The binder covered a largely helical face of pyridoxamine 5-phosphate oxidase from Vibrio, where a patch of hydrophobic side chains was bordered by acidic ones. The target chain may be just one domain of the protein.

Target sequence: MSINLSNLSASEKNKIELDKQASFLVWKLREAKAGPDEIDQAAAKIADDEEQASFLESVAKYKRVMGVA

Starting nanobody sequence: QVQLVESGGGLVQPGGSLRLSCAASGFTIEVRVMGWFRQDPGKEREFVAALGPIFGRTAYADSVKGRFTISRDNAKNTLYLQMNNPKPEDTAVYYCARARGALLTSSAEEYNYWGQGTQVTVSS

Predicted structure:
Amino acid sequence: MSINLSNLSASEKNKIELDKQASFLVWKLREAKAGPDEIDQAAAKIADDEEQASFLESVAKYKRVMGVA
Amino acid sequence: QVQLVESGGGLVQPGGSLRLSCAASGFTIEVRVMGWFRQDPGKEREFVAALGPIFGRTAYADSVKGRFTISRDNAKNTLYLQMNNPKPEDTAVYYCARARGALLTSSAEEYNYWGQGTQVTVSS
């Protein structure tokens, strides 16, 4: 079941996409295919402060779910 | 609304220790760059330490390296500055701050939320 993105604000769409990116990057951390620098650099590319914080909240969430230190 | 409330300041003897706390509300400190700054009367704020989001990378002013430690407790949403072996030149008002971006920075202009400050006085 997909979400109808045409009804979401640009910021809401961005946060959904950033959540997917966070999940993928945390998976890479767990598999030792990326380091914390990759997370910091991904966050730095996000211009909007609240979207950036949302991305990092997603990273923290997926770290806990996947058991990454 | 974002609030930062410092506590733990006071008088300390050289060679002693003191821990400053900064209780944060209205946001999650784990996902923000947080910093400690200090200021003497008539001078600009001086960078002391910063703590990065998530993995907690740190940066320190050279004048405090090896003596001060920045840390946080995510469950309490609280930032700390442990001040070991303080010297008279560490006497200042200490401020907790939150940066606008995700990269560690020593530049005070990159911090957009500040606490009220707490006085630390190191006796001679």

Numbering ran sequentially along each chain, without any antibody scheme. Nothing was measured at the bench: structures and outcomes alike were computed. Each step mutated the template, meaning the best design so far, and was compared with it.

The first step was E30R, in CDR1, where the glutamate only grazed the target's A60 and R64. The predicted effect was strongly negative, and the model could not place the binder reliably. Putting a positive charge near R64 may have been part of the problem.

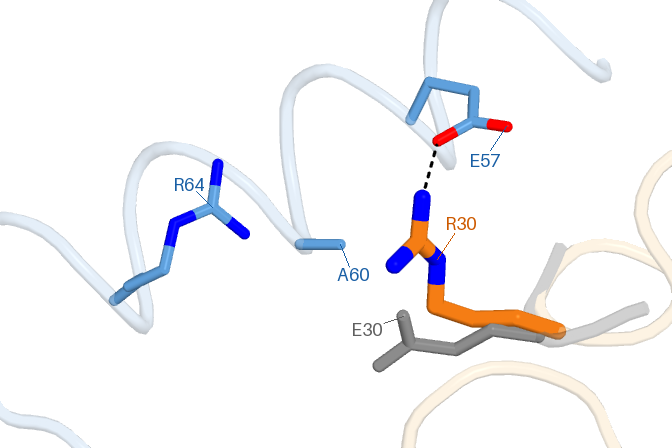
E30R near target E57, A60 and R64, with the old side chain in gray, the new one in orange and target residues in blue. These views use one predicted model apiece and draw its polar contacts as dashes; some don't hold up in repeat predictions, and the text doesn't count them.

Next came P53W+I54Y in CDR2. The proline lay against target L56, and the isoleucine against L56, A60 and K63. This variant was expected to be a far weaker binder and had no trustworthy pose. Two large rings probably crowded the patch, though neither could be blamed individually.

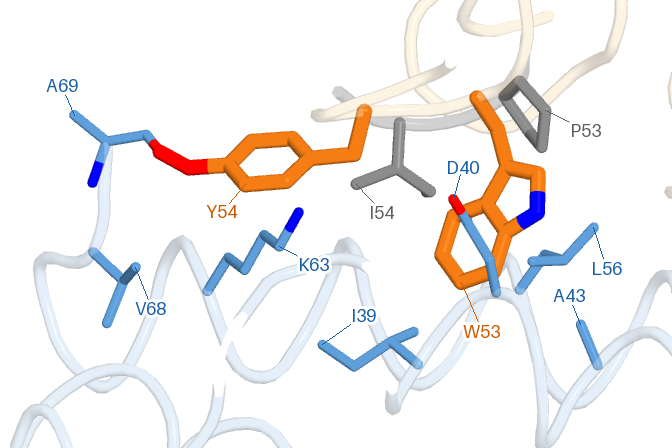
P53W+I54Y with target I39, D40, A43, L56 and K63 among the residues drawn.

P53V put a small branched side chain in place of that proline on target L56. It scored about level with the template and was not kept. Valine still touched L56. The binder's I54 gained I39 and V59 and its F55 gained A69, while its R57 lost a salt bridge to D37 and its A102 lost packing with Q52. These changes may have cancelled out.

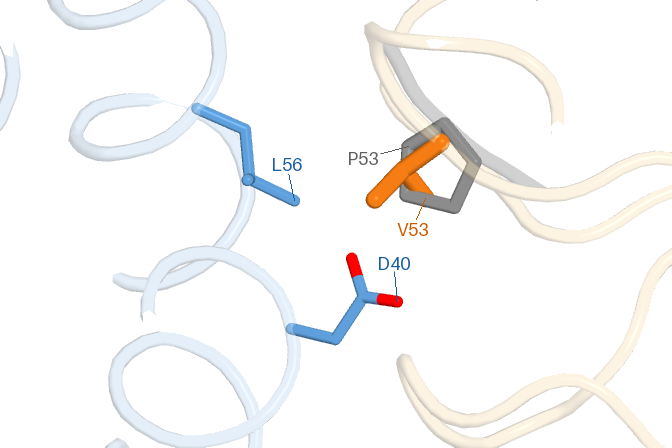
P53V beside target D40 and L56.

R100L changed a CDR3 arginine that brushed target D49 and Q52. Predicted binding hardly moved, so the template stayed. Leucine was just as peripheral, and despite some reshuffled packing elsewhere, the charge at 100 seemed to matter little in this background.

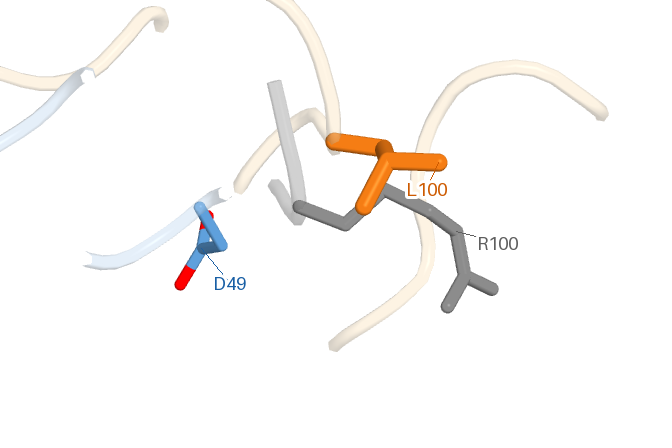
R100L beside target D49.

E30D shortened the glutamate near target A60 and R64 by one carbon. It was predicted to diminish binding sharply, leaving the pose uncertain. Since aspartate kept the charge, charge alone could not account for the sensitivity at 30. Glutamate's reach or its effect on the loop may have mattered, but its faint contacts offered no clear answer.

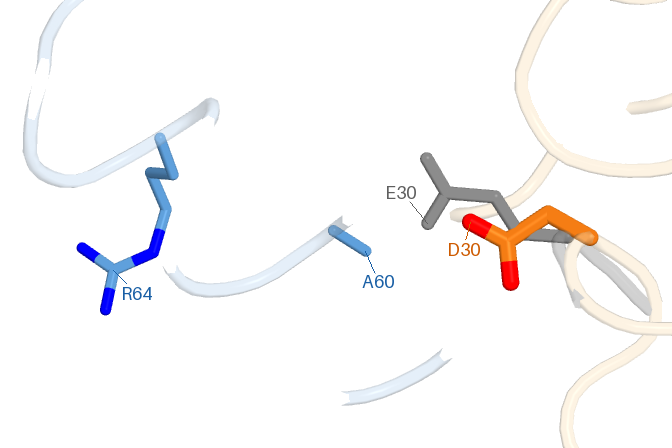
E30D near target A60 and R64.

With R100H, an imidazole replaced the arginine at the fringe of target D49 and Q52. The predicted effect was neutral, and arginine remained. Histidine made the same glancing contacts, again suggesting a tolerant position in this template.

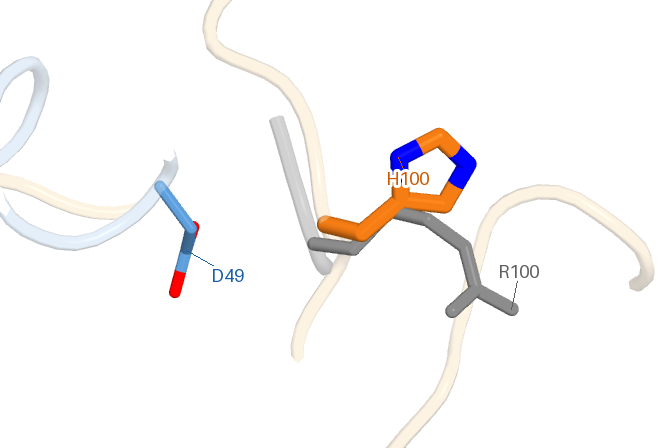
R100H beside target D49.

T28N altered a CDR1 threonine that only just reached target E57. The mutation was predicted to boost binding and was carried into the template. Asparagine both hydrogen-bonded to E57 and rested against it, probably because its amide could reach the carboxylate more easily than the short hydroxyl could. Elsewhere, the binder's R98 gained a salt bridge with D49, and its L103 met D40.

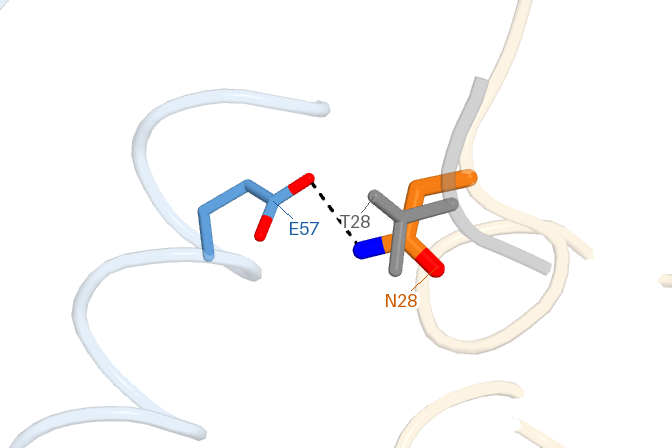
T28N beside target E57.

The next step paired I54M+G101H. The isoleucine sat on target L56, A60 and K63, while the CDR3 glycine skimmed Q52. The pair scored far below the template, with no dependable placement. Flexible methionine may have fitted the patch less snugly than branched isoleucine, but the histidine's share could not be separated out.

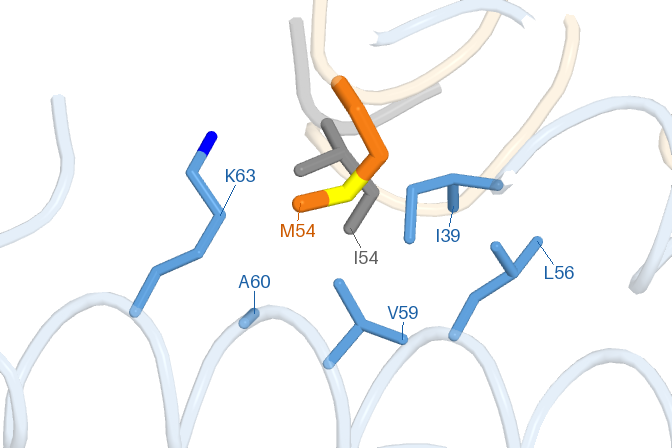
I54M among target I39, L56, V59, A60 and K63.

P53R brought a long, charged side chain to the proline's place on target L56. This design was predicted to bind more weakly and was set aside. Arginine actually kept L56 and added a salt bridge to D40 and a hydrogen bond to Q52, while the binder's E30 paired with R64. However, the binder's I54 lost A60, its F55 lost K63 and its R98 lost D49. The new polar contacts apparently did not repay the disturbance to the neighbouring fit.

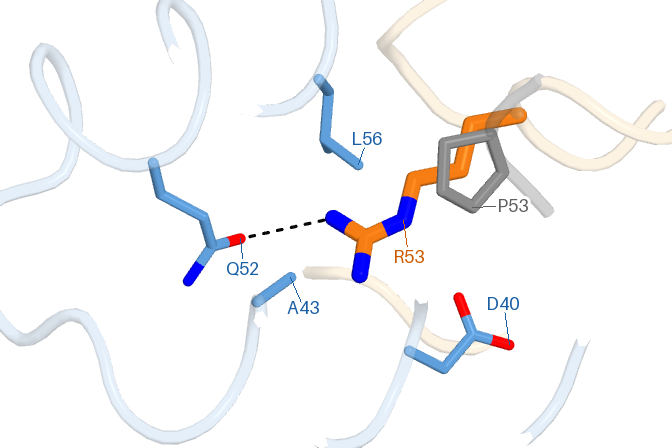
P53R with target D40, A43, Q52 and L56.

G101F placed an aromatic ring where glycine had made only slight contact with target Q52. The result was expected to be a stronger binder and became the template. The ring lay against D49, as did the binder's R100, and the backbone of its A102 formed a hydrogen bond to Q52. Added surface coverage seemed to outweigh the losses: the binder's R32 and R98 gave up salt bridges to D49, and its F55 left K63.

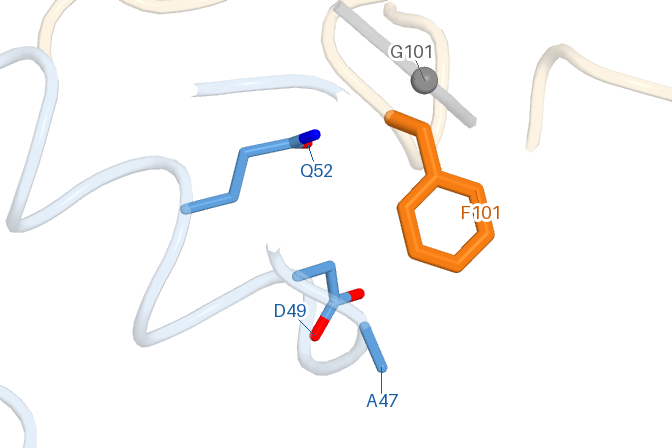
G101F with target A47, D49 and Q52.

F55L+R100Y followed. The CDR2 phenylalanine nestled against target L29, P36 and I39, and the arginine by now both packed against D49 and formed a salt bridge with it. Together they were predicted to diminish binding greatly, and no convincing pose emerged. Either the smaller hydrophobe or the missing charge could have been responsible.

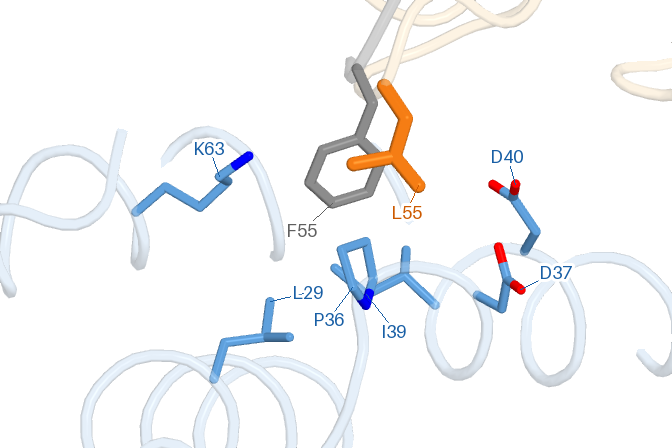
F55L with target L29, P36, D37, I39, D40 and K63.

In R32E+R57H, two binder arginines were replaced. R32 in CDR1 lightly touched target D49 and A53, while R57 in CDR2 formed salt bridges with D37 and D40. The variant scored far below the template and could not be docked with confidence. Both mutations made the binder less positive opposite an acidic surface, a plausible cause, though their effects were not separated.

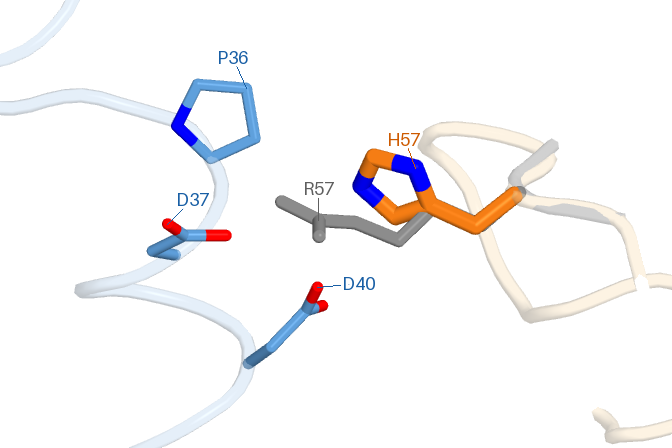
R57H near target P36, D37 and D40, with the variant laid onto the earlier design's pose.

F55L was then made alone, removing the ring that contacted target L29, P36 and I39. The predicted effect was negative, so phenylalanine stayed. Leucine held only P36, suggesting that it was too small to span all three. The drop was milder than with F55L+R100Y, which implied that the tyrosine had added to the damage in that pair.

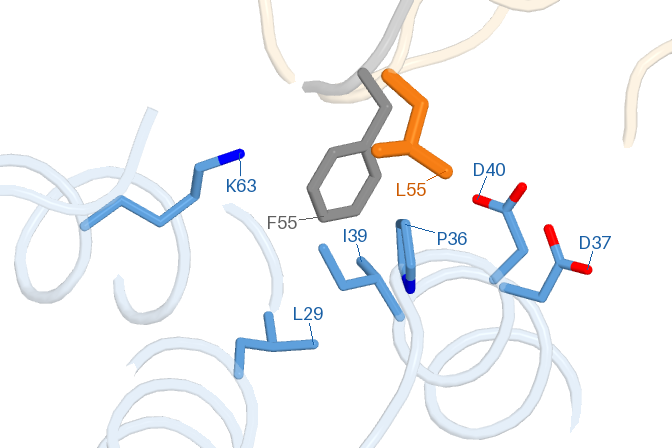
F55L on its own, with target L29, P36, D37, I39, D40 and K63.

R32L+I54W changed the arginine at the edge of target D49 and A53, along with the isoleucine on L56, A60 and K63. The design was predicted to bind much more weakly, and its position on the target was unresolved. Tryptophan may have been too bulky, or the arginine may have been missed, or both.

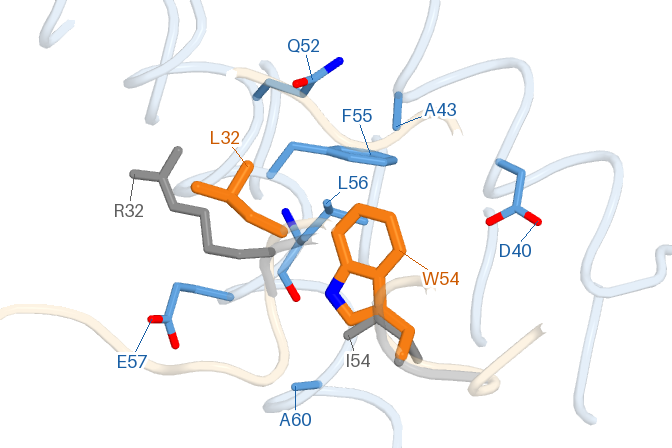
R32L+I54W laid onto the earlier design's pose, with target D40, Q52, L56, E57 and A60 among the residues drawn.

L104I swapped isomers at a CDR3 position with no persistent target contact. It scored much the same as the template and was not adopted. Isoleucine also stayed clear of the target, consistent with the lack of effect.

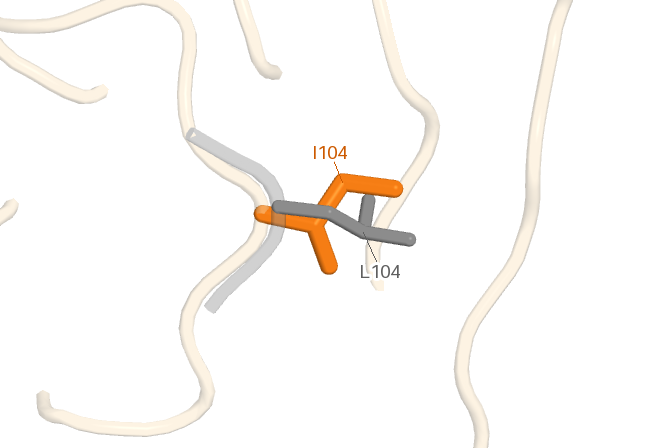
L104I, with no target residue close enough to be drawn.

R32N changed only the arginine that grazed target D49 and A53. The predicted effect was severely negative, with no reliable pose. Such light contacts did not explain so large a loss. Arginine's long reach and positive charge may have suited the acidic surroundings, which would fit the poor results of both earlier pairs that removed it.

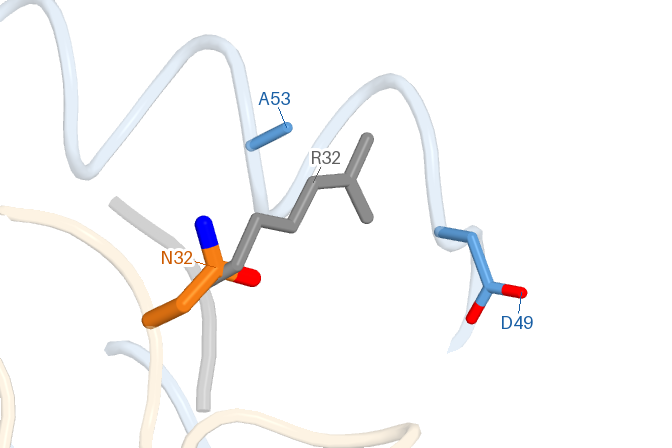
R32N near target D49 and A53.

V31L lengthened a CDR1 side chain that rested on target L56 and E57. The variant was expected to be a much weaker binder, and the model did not settle on a placement. Even one extra carbon, with the branch moved outward, seemed more than this site could accept.

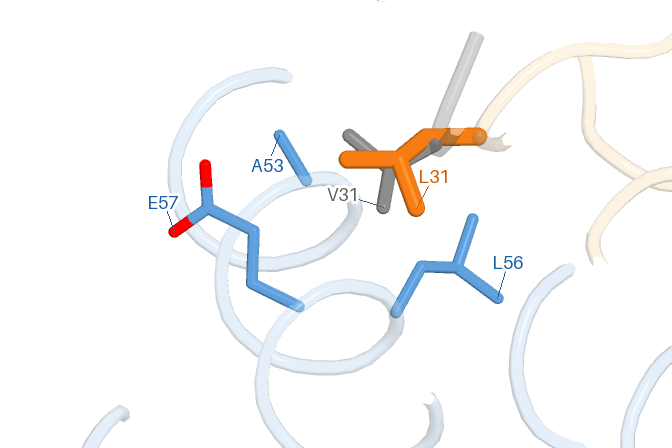
V31L with target A53, L56 and E57.

V31Y put a phenol ring in place of the same valine on target L56 and E57. It scored far below the template, without a credible pose. Taken with leucine, this suggested that there was little spare room between CDR1 and the target helix.

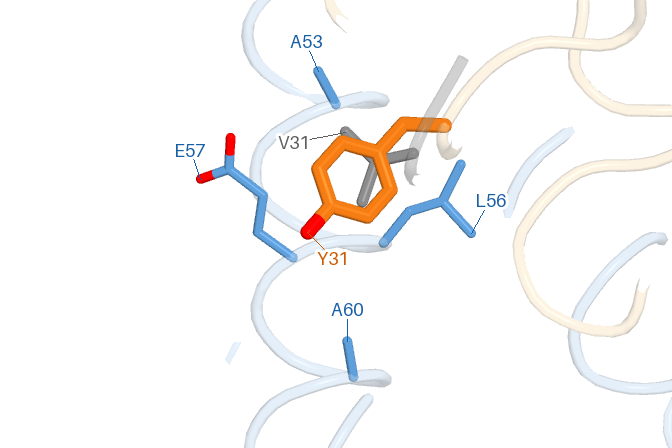
V31Y with target A53, L56, E57 and A60.

L103S+L104I changed adjacent CDR3 leucines, neither of which held a steady contact with the target in this template. The pair was predicted to bind more tightly and was kept. Neither new residue made a lasting contact, so direct interactions did not explain the gain. Because L104I alone had been neutral, the serine probably mattered, by itself or with the isoleucine, perhaps by changing the loop's shape.

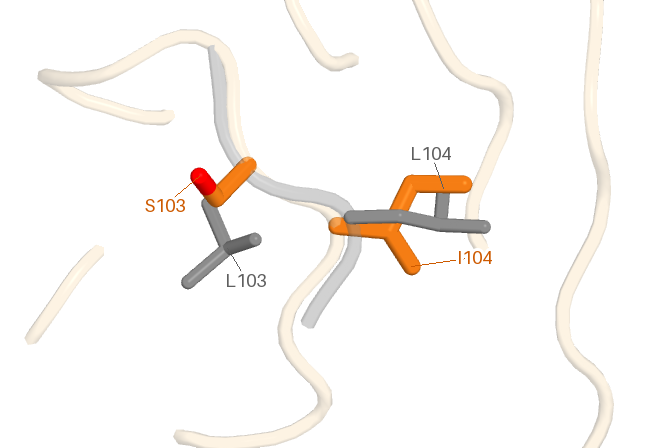
L103S+L104I, with no target residue close enough to be drawn.

The best design overall carried T28N+G101F+L103S+L104I. It scored far above the starting nanobody, and its interface was modelled with confidence.

Final sequence: QVQLVESGGGLVQPGGSLRLSCAASGFNIEVRVMGWFRQDPGKEREFVAALGPIFGRTAYADSVKGRFTISRDNAKNTLYLQMNNPKPEDTAVYYCARARFASITSSAEEYNYWGQGTQVTVSS

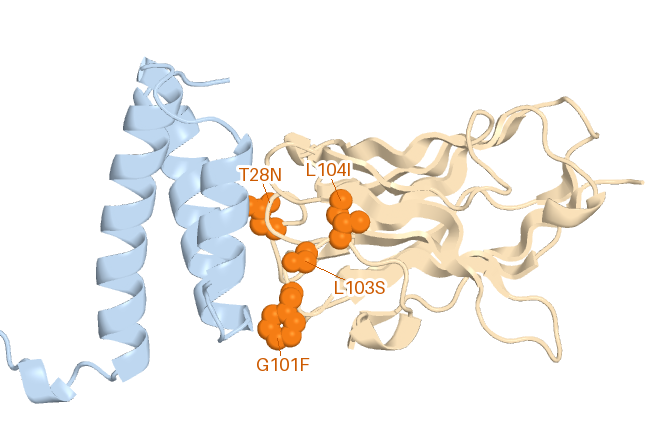
The final complex, with the target in pale blue, the binder in pale orange and the side chains that differ from the start as orange spheres.

For this target, the predictions favored a closely fitted hydrophobic centre. The binder's V31 and P53 sat on target L56, its I54 covered L56, V59, A60 and K63, and its F55 spanned L29, P36 and I39. That argued for compact side chains at 31 and 53, where valine could stand in for proline, and for an aromatic ring at 55. Isoleucine was the safest choice at 54, although it was only ever changed in pairs.

Around that centre, the predictions favored partners for the target's polar rim. In the final model, the binder's N28 hydrogen-bonded to E57, its R32 formed a salt bridge with E50, and its R57 paired with D37 and D40. In CDR3, R100 and the ring of F101 lay against target D49, the backbone of A102 bonded to Q52, and serine with isoleucine was preferred at 103 and 104. The changes to avoid were enlarging V31, crowding 53 and 54, shrinking F55, stripping out the arginines that faced acids, and replacing E30 or R32 merely because their contacts looked slight.